Side-chain edits in a nanobody against a Chitinophaga Immunity protein 40 domain-containing protein

Target sequence: MKLVGFIKELDNYDWASPLCNELGEESNAEELVNNIISYLEKGKLILGWMGYFVDLRTQDPIAPHAFLTDGVWVWPSYYLYYLKMYPQYKLDNSFINYLREKNFVIGEILNEDAILNEFIEKLKN

Starting nanobody: QVQLVESGGGLVQPGGSLRLSCVASGFSSSGVVDNWFRQAPGKEREFVAGVTSWLGFTYYADSVKGRFTVSRDDAKNTVYLQMNSLKPEDTGVYYCKRLRLRTGESLWGQGTQVTVSS

Predicted starting complex, target first:
Amino acid sequence: MKLVGFIKELDNYDWASPLCNELGEESNAEELVNNIISYLEKGKLILGWMGYFVDLRTQDPIAPHAFLTDGVWVWPSYYLYYLKMYPQYKLDNSFINYLREKNFVIGEILNEDAILNEFIEKLKN
Amino acid sequence: QVQLVESGGGLVQPGGSLRLSCVASGFSSSGVVDNWFRQAPGKEREFVAGVTSWLGFTYYADSVKGRFTVSRDDAKNTVYLQMNSLKPEDTGVYYCKRLRLRTGESLWGQGTQVTVSS
Repeated sequence: MKLVGFIKELDNYDWASPLCNELGEESNAEELVNNIISYLEKGKLILGWMGYFVDLRTQDPIAPHAFLTDGVWVWPSYYLYYLKMYPQYKLDNSFINYLREKNFVIGEILNEDAILNEFIEKLKN
Repeated sequence: QVQLVESGGGLVQPGGSLRLSCVASGFSSSGVVDNWFRQAPGKEREFVAGVTSWLGFTYYADSVKGRFTVSRDDAKNTVYLQMNSLKPEDTGVYYCKRLRLRTGESLWGQGTQVTVSS
């Protein structure tokens, strides 16, 4: 499984990058962001617990503690928020190429348990 | 005009229920985060419950979880807070706050008074 949209200050995983490293110089095309968001909205919840994530600047609550998948990638519930809020949020080229190959259409997800197990092993690092 | 208007507050006995409404006008219901806050006299405003326009996810302060339910009606551009098993400590002015994601703009409602007293 592959990971996208994790921010170190929110999840505090060693493999995640700080928000400042996830912001680029170019604004993303609005149509592309909307297509990504429409795809992410159809993800399947694989893990969640009590609490919520915040906007790092305002401390406003913005998403539950939850993680979603499409059967290949895993992303945190707040990824969609940061994509919308920060027009210069860097897009992961591997993820975007993957989405383009699928025409931004999420397929049937049959491997939820395998993805969850792989993700839990990743969280232990 | 862009505004949020809360309603549904009132006086209720402990153990009772109230349903608050927050009606948004002049403001899109897509791409938003809607949070409820409350403020008791002499205290800081505190988070109560929230809902996102995407995914339909809800999240709650520990003090209200299991008793309060937040929901949305996109057709009416309205956010609800169903408050059950009310306690005197739930007394305060309840505000809705809407954050518009693309602009970072936020807007507060005027507030509605909830009083839980015998």

The site on the target combined helical residues (N34, I37, E41, S77, L80, Y81, K84, M85) with strands and loops bearing M50, G51, Y52, D60 to P64, and L68. The nanobody met it with all three CDR loops and the framework residues F47 and K65. Both chains are numbered sequentially, without an antibody numbering scheme. All structures and changes in binding came from computation, not experiment. Each round edited the best design so far, the incumbent, and was compared with it.

(1) W54Q/L99K/G104S altered CDR2 and CDR3 together. W54 had packed against the target's E41, L80 and Y81, L99 had lain on Y81 and M85, and G104 had grazed M85. By the model, the variant was far less likely to bind, and it could not be placed reliably. Making two hydrophobic contact residues polar was a plausible cause, though no single edit could be blamed.

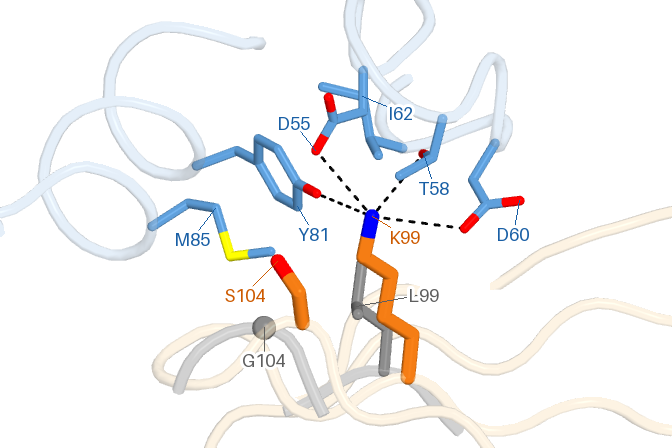
L99K and G104S near the target's D60, I62, Y81 and M85, with old side chains gray, new ones orange and target residues blue. The close-ups each come from a single predicted structure, whose polar contacts are dashed; only those that persist from model to model count as bonds in the text.

(2) L99R replaced only the CDR3 leucine resting on the target's Y81 and M85. The modelled interaction became much weaker, with no dependable pose. Like lysine, arginine brought a charge to an aromatic and methionine surface, where the cost of shedding its water probably went unrepaid.

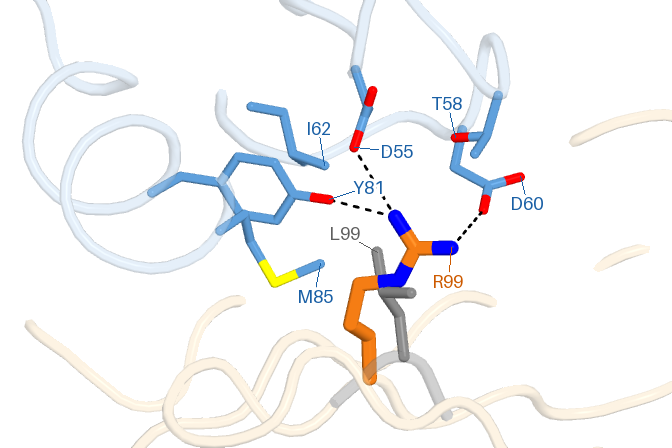
L99R among the target's D60, I62, Y81 and M85.

(3) N35T changed a CDR1 asparagine that hydrogen-bonded to the backbone of the target's P61. Predicted binding fell sharply, and the complex had no credible arrangement. A proline backbone offers only its carbonyl as a partner, and threonine's hydroxyl may have been too close to the main chain to reach it.

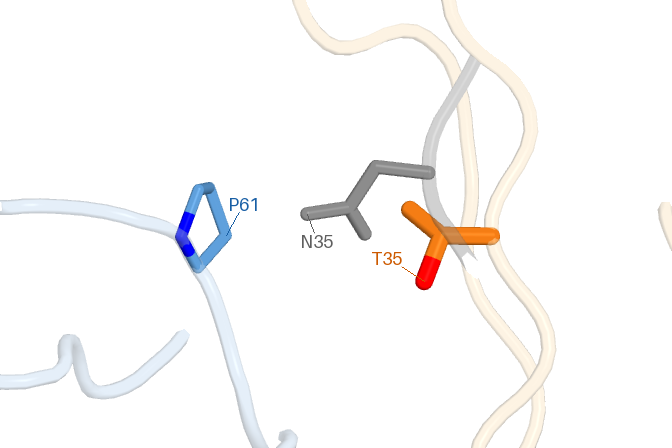
N35T beside the target's P61.

(4) R102Q removed a charge from a CDR3 position that only brushed the target's E30 and K84. The model judged this design more likely to bind, and it became the incumbent. Q102 made the same faint contacts, so these did not explain the gain. Relief of repulsion from K84 was possible, although any attraction to E30 would also have been lost.

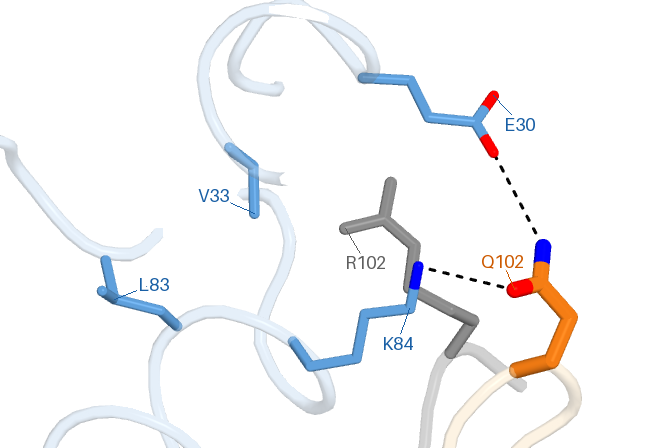
R102Q with the target's E30, V33, L83 and K84.

(5) W54F shrank the CDR2 aromatic, which in the incumbent packed on the target's E41 and L80. The modelled interaction weakened, and tryptophan stayed. F54 kept L80 and met Y81, but no longer packed on E41. A ring without an NH group may have been a poorer neighbour for that glutamate.

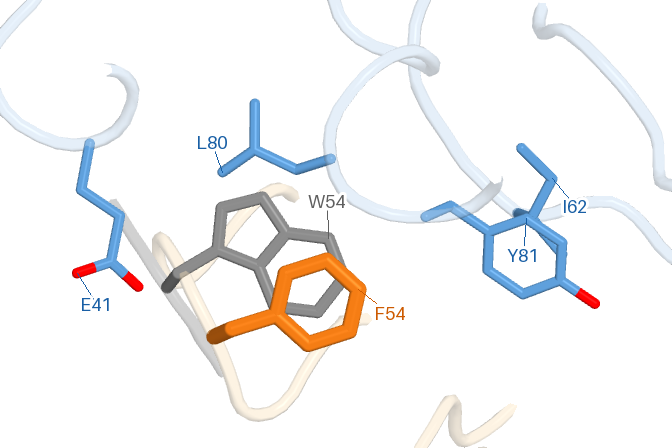
W54F among the target's E41, I62, L80 and Y81.

(6) Y59L substituted a CDR2 tyrosine that lay across the target's Y52, P61, I62, A63 and P64. The result was far less likely to bind, according to the model, which found no convincing pose. Leucine kept the hydrophobic character, so the loss suggested a need for the flat ring, well suited to packing on prolines, or for its hydroxyl.

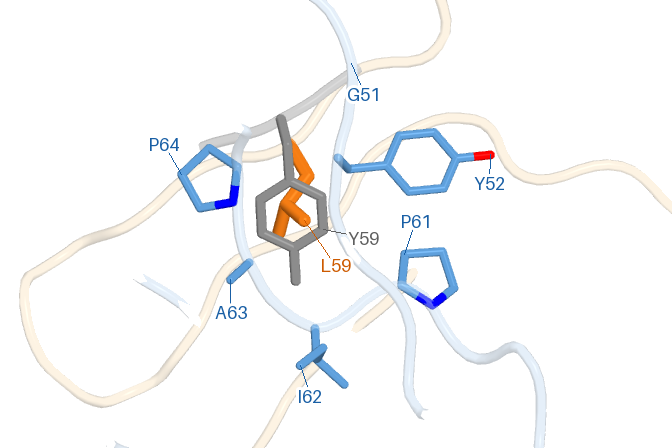
Y59L against the target's Y52 and P61 to P64.

(7) K97N exchanged the CDR3 lysine that formed a salt bridge with the target's D60. The computed interaction was greatly weakened, and the nanobody's position became uncertain. Short, neutral asparagine could not reproduce the ion pair, which pointed to that pair as an anchor.

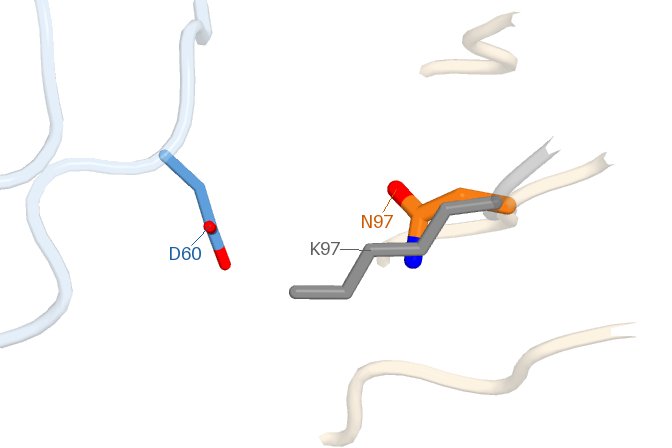
K97N beside the target's D60.

(8) Y59R put arginine where tyrosine covered the target's Y52 and P61 to P64. Binding became much less likely in the model, and no trustworthy complex emerged. Arginine also has a planar end, but its charge and flexible stem presumably fitted this largely nonpolar patch poorly.

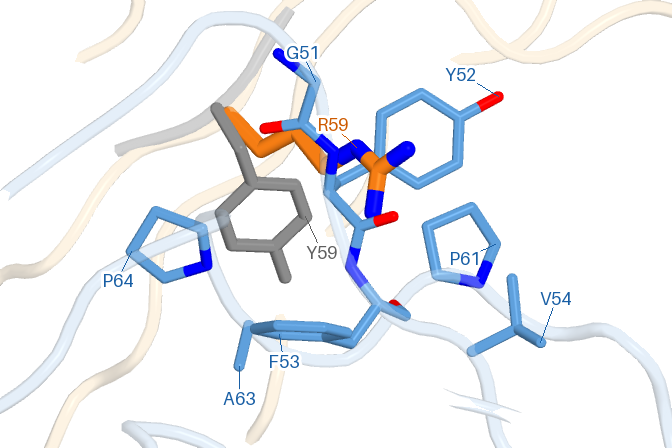
Y59R, overlaid on the earlier design's pose, near the target's Y52, P61, A63 and P64.

(9) N35D turned the amide bonded to the target's P61 backbone into a carboxylate. The modelled interaction suffered a large loss and lacked a reliable geometry. Aspartate has nearly the shape of asparagine but, when ionized, cannot donate a hydrogen bond. Together with threonine, it suggested that both a donor and the proper reach were needed.

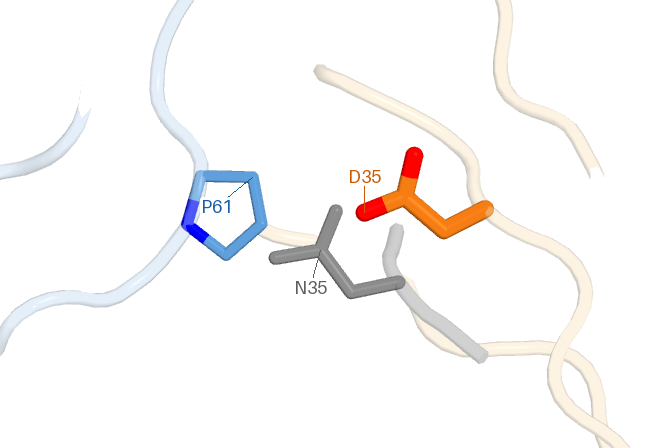
N35D next to the target's P61.

(10) G31D added a side chain at a CDR1 position that had no persistent contact with the target. The modelled interaction grew stronger, and the edit joined R102Q in the incumbent. D31 packed against the target's K84 and formed a salt bridge with it. The gain probably came from engaging a lysine that glycine had no side chain to reach.

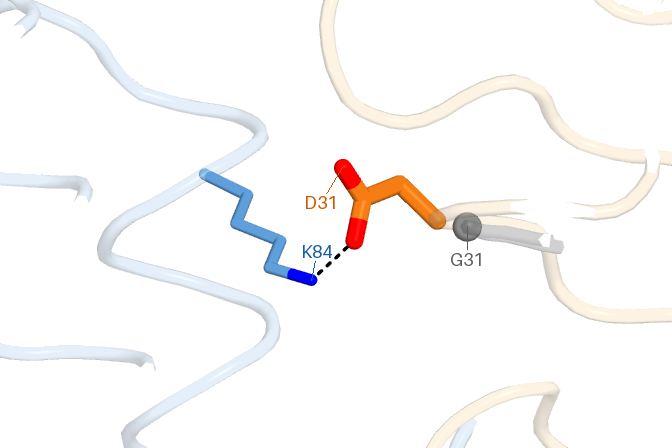
G31D with the target's K84.

(11) Y59K placed lysine at the tyrosine spanning the target's Y52 and P61 to P64. By the model, binding was far less likely, with no well-defined pose. A narrow, charged chain probably could not replace the broad face of the ring.

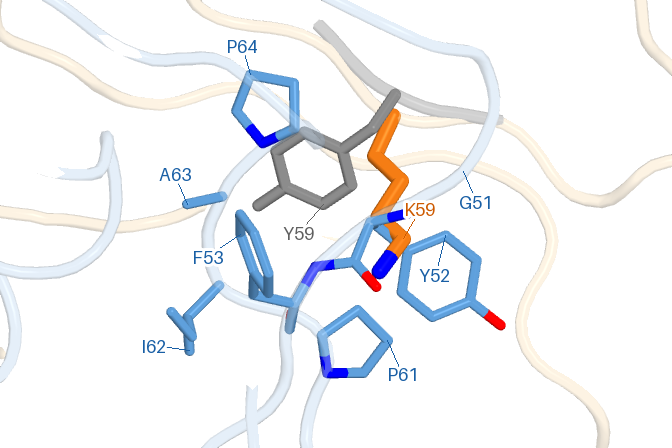
Y59K, superimposed on the earlier design's pose, by the target's Y52 and P61 to P64.

(12) Y59K/L99Y/G104L combined that lysine with larger residues in CDR3. Y59 had covered its usual patch, while in this incumbent L99 only skimmed the target's D60, I62 and Y81, and G104 skimmed M85. A much weaker interaction was predicted, again without a secure placement. Y59K alone had done the same, so the CDR3 edits offered no rescue, and their own effects remained unknown.

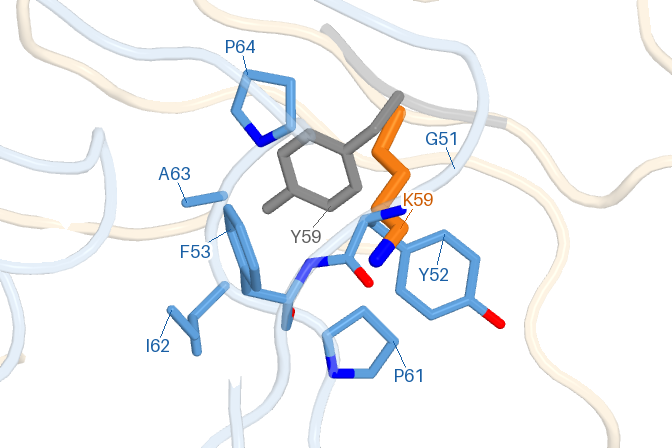
Y59K from the combined variant, set on the earlier design's pose, near the target's Y52 and P61 to P64.

(13) L55A trimmed a CDR2 leucine that packed on the target's E41. The model found the design more likely to bind, and it took over as incumbent. A55 touched E41 and L80 only lightly, so added packing could not account for the gain. Withdrawing a bulky hydrophobic group from a carboxylate may have left the glutamate better solvated or let the loop settle.

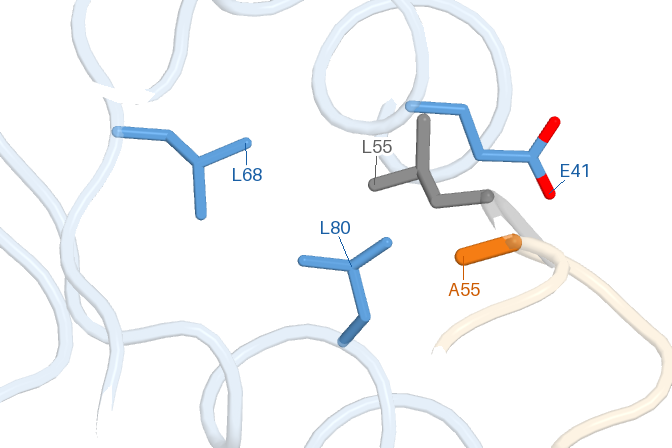
L55A near the target's E41, L68 and L80.

(14) T58M lengthened a CDR2 residue in glancing contact with the target's P64. The modelled interaction was essentially unchanged, and the edit was not kept. M58 was just as marginal a neighbour of P64, suggesting that this side chain pointed away from the interface.

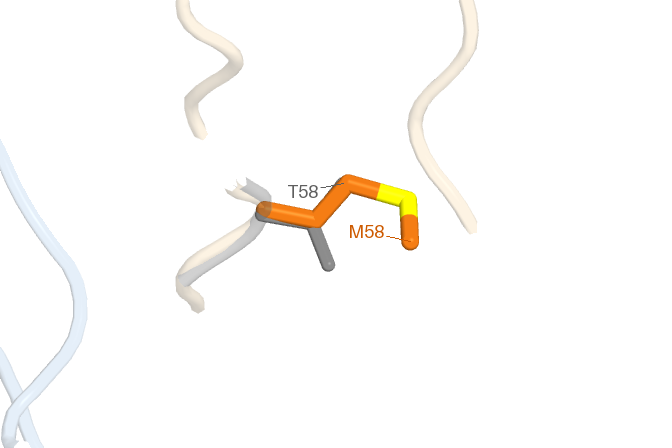
T58M, with no target residue near enough to be drawn.

(15) K97R kept the positive charge at the salt bridge to the target's D60. The variant was less likely to bind, by the model, and lysine was retained. R97 still paired with D60 and also packed on it, but the nanobody's N35 lost its hydrogen bond to the target's P61, and its L101 lost contact with M85. The bulkier group seemed to preserve the ion pair at the expense of the surrounding fit.

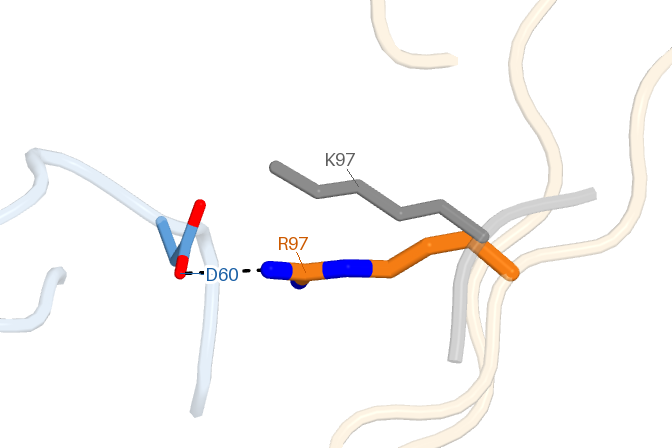
K97R beside the target's D60.

(16) T52M/Y59E/S106H changed the tyrosine on the target's Y52 and P61 to P64, along with the nanobody's T52 and S106, which lay at the fringes of the target's I62 and D60, respectively. Predicted binding dropped steeply, leaving the pose unresolved. The earlier replacements of Y59 made loss of its ring the leading suspect, but Y59E was not tested alone.

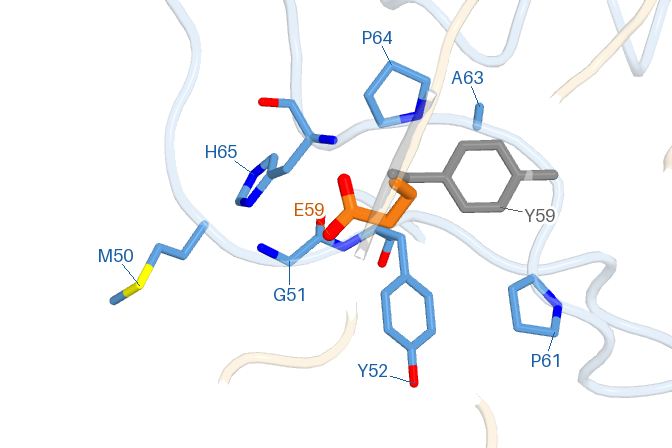
Y59E, laid over the earlier design's pose, near the target's M50, Y52, P61 and P64.

(17) D31F/W54H/R100V edited each CDR. D31 had been salt-bridged to the target's K84, W54 was then packing on L80 and Y81, and R100 had no lasting contact. The modelled interaction strengthened, and all three edits entered the incumbent. F31 gave up the salt bridge but packed on the target's N34, I37 and K84. H54 lay against E41 and L80, V100 just reached M85, and the nanobody's Q102 now packed on K84. Broader coverage by phenylalanine, a polar ring beside E41 and one less positive charge could each have helped, but their contributions could not be separated.

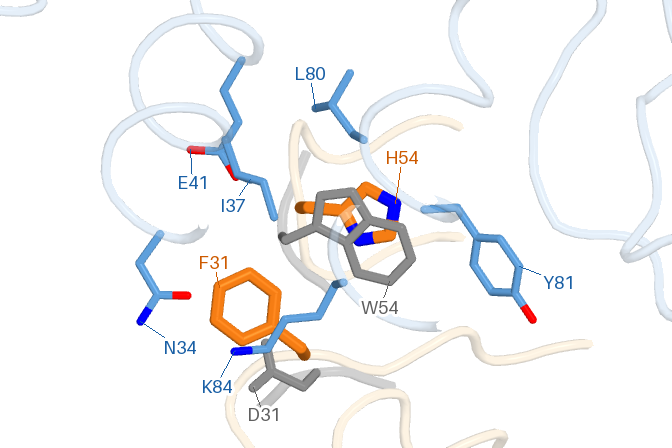
W54H and D31F among the target's N34, I37, E41, L80, Y81 and K84.

(18) N35R introduced a long, charged side chain at the hydrogen bond to the target's P61 backbone. The model rated binding far less likely and gave no firm pose, so the incumbent stood. Arginine can donate hydrogen bonds, but it was probably too large for a space that suited asparagine.

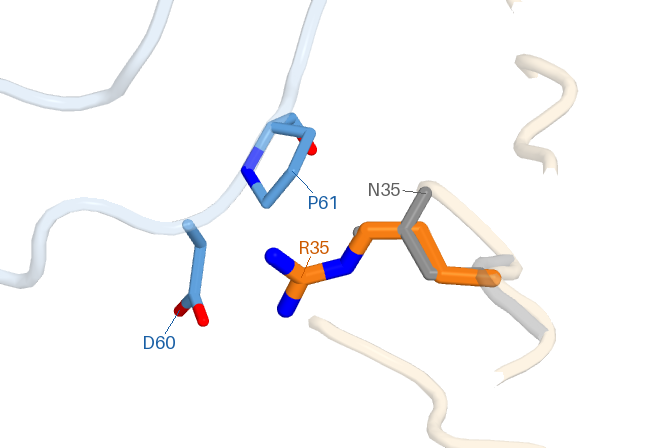
N35R, placed on the earlier design's pose, by the target's D60 and P61.

The best design was that of round 17, carrying G31F/W54H/L55A/R100V/R102Q relative to the start. By the model, it was far more likely to bind than the starting nanobody, and its interface was predicted with confidence.

Final nanobody: QVQLVESGGGLVQPGGSLRLSCVASGFSSSFVVDNWFRQAPGKEREFVAGVTSHAGFTYYADSVKGRFTVSRDDAKNTVYLQMNSLKPEDTGVYYCKRLVLQTGESLWGQGTQVTVSS

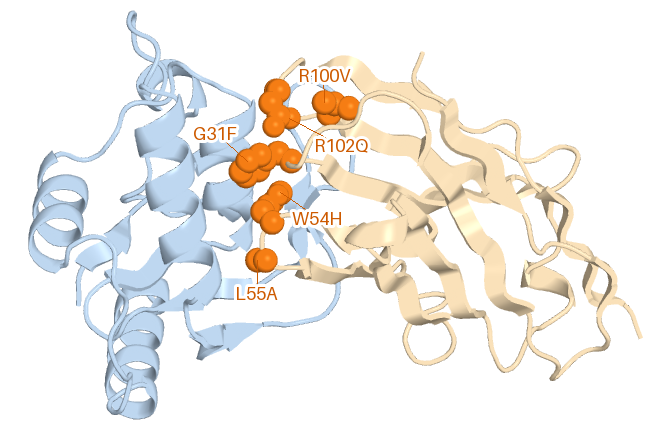
The whole final complex, with the target pale blue, the nanobody pale orange and side chains that differ from the start as orange spheres.

The predictions favored a conserved core against the target's D60 to P64 stretch. This meant the nanobody's Y59 spread over the target's Y52 and P61 to P64, the amide of N35 bonded to the P61 backbone, and K97 paired with D60. They also favored leucine at nanobody position 99, on the target's Y81 and M85. Further packing came from the nanobody's V33, F47, F57, K65 and L101, which were never edited.

Room for predicted improvement lay along the target's helices. There the model favored a side chain at nanobody position 31 that reached the target's K84, either aspartate or, alongside other edits, phenylalanine extending to N34 and I37. It preferred neutral glutamine at 102 and small alanine at 55, whose backbone hydrogen-bonded to the target's E41 in the final complex. A ring with an NH group appeared to suit position 54, although histidine there, like valine at 100, was supported only in combination. The changes to avoid, on these predictions, were a nonaromatic residue at 59, a change of length or loss of the donor at 35, a neutral or bulkier residue at 97, phenylalanine at 54, and a positive charge at 99.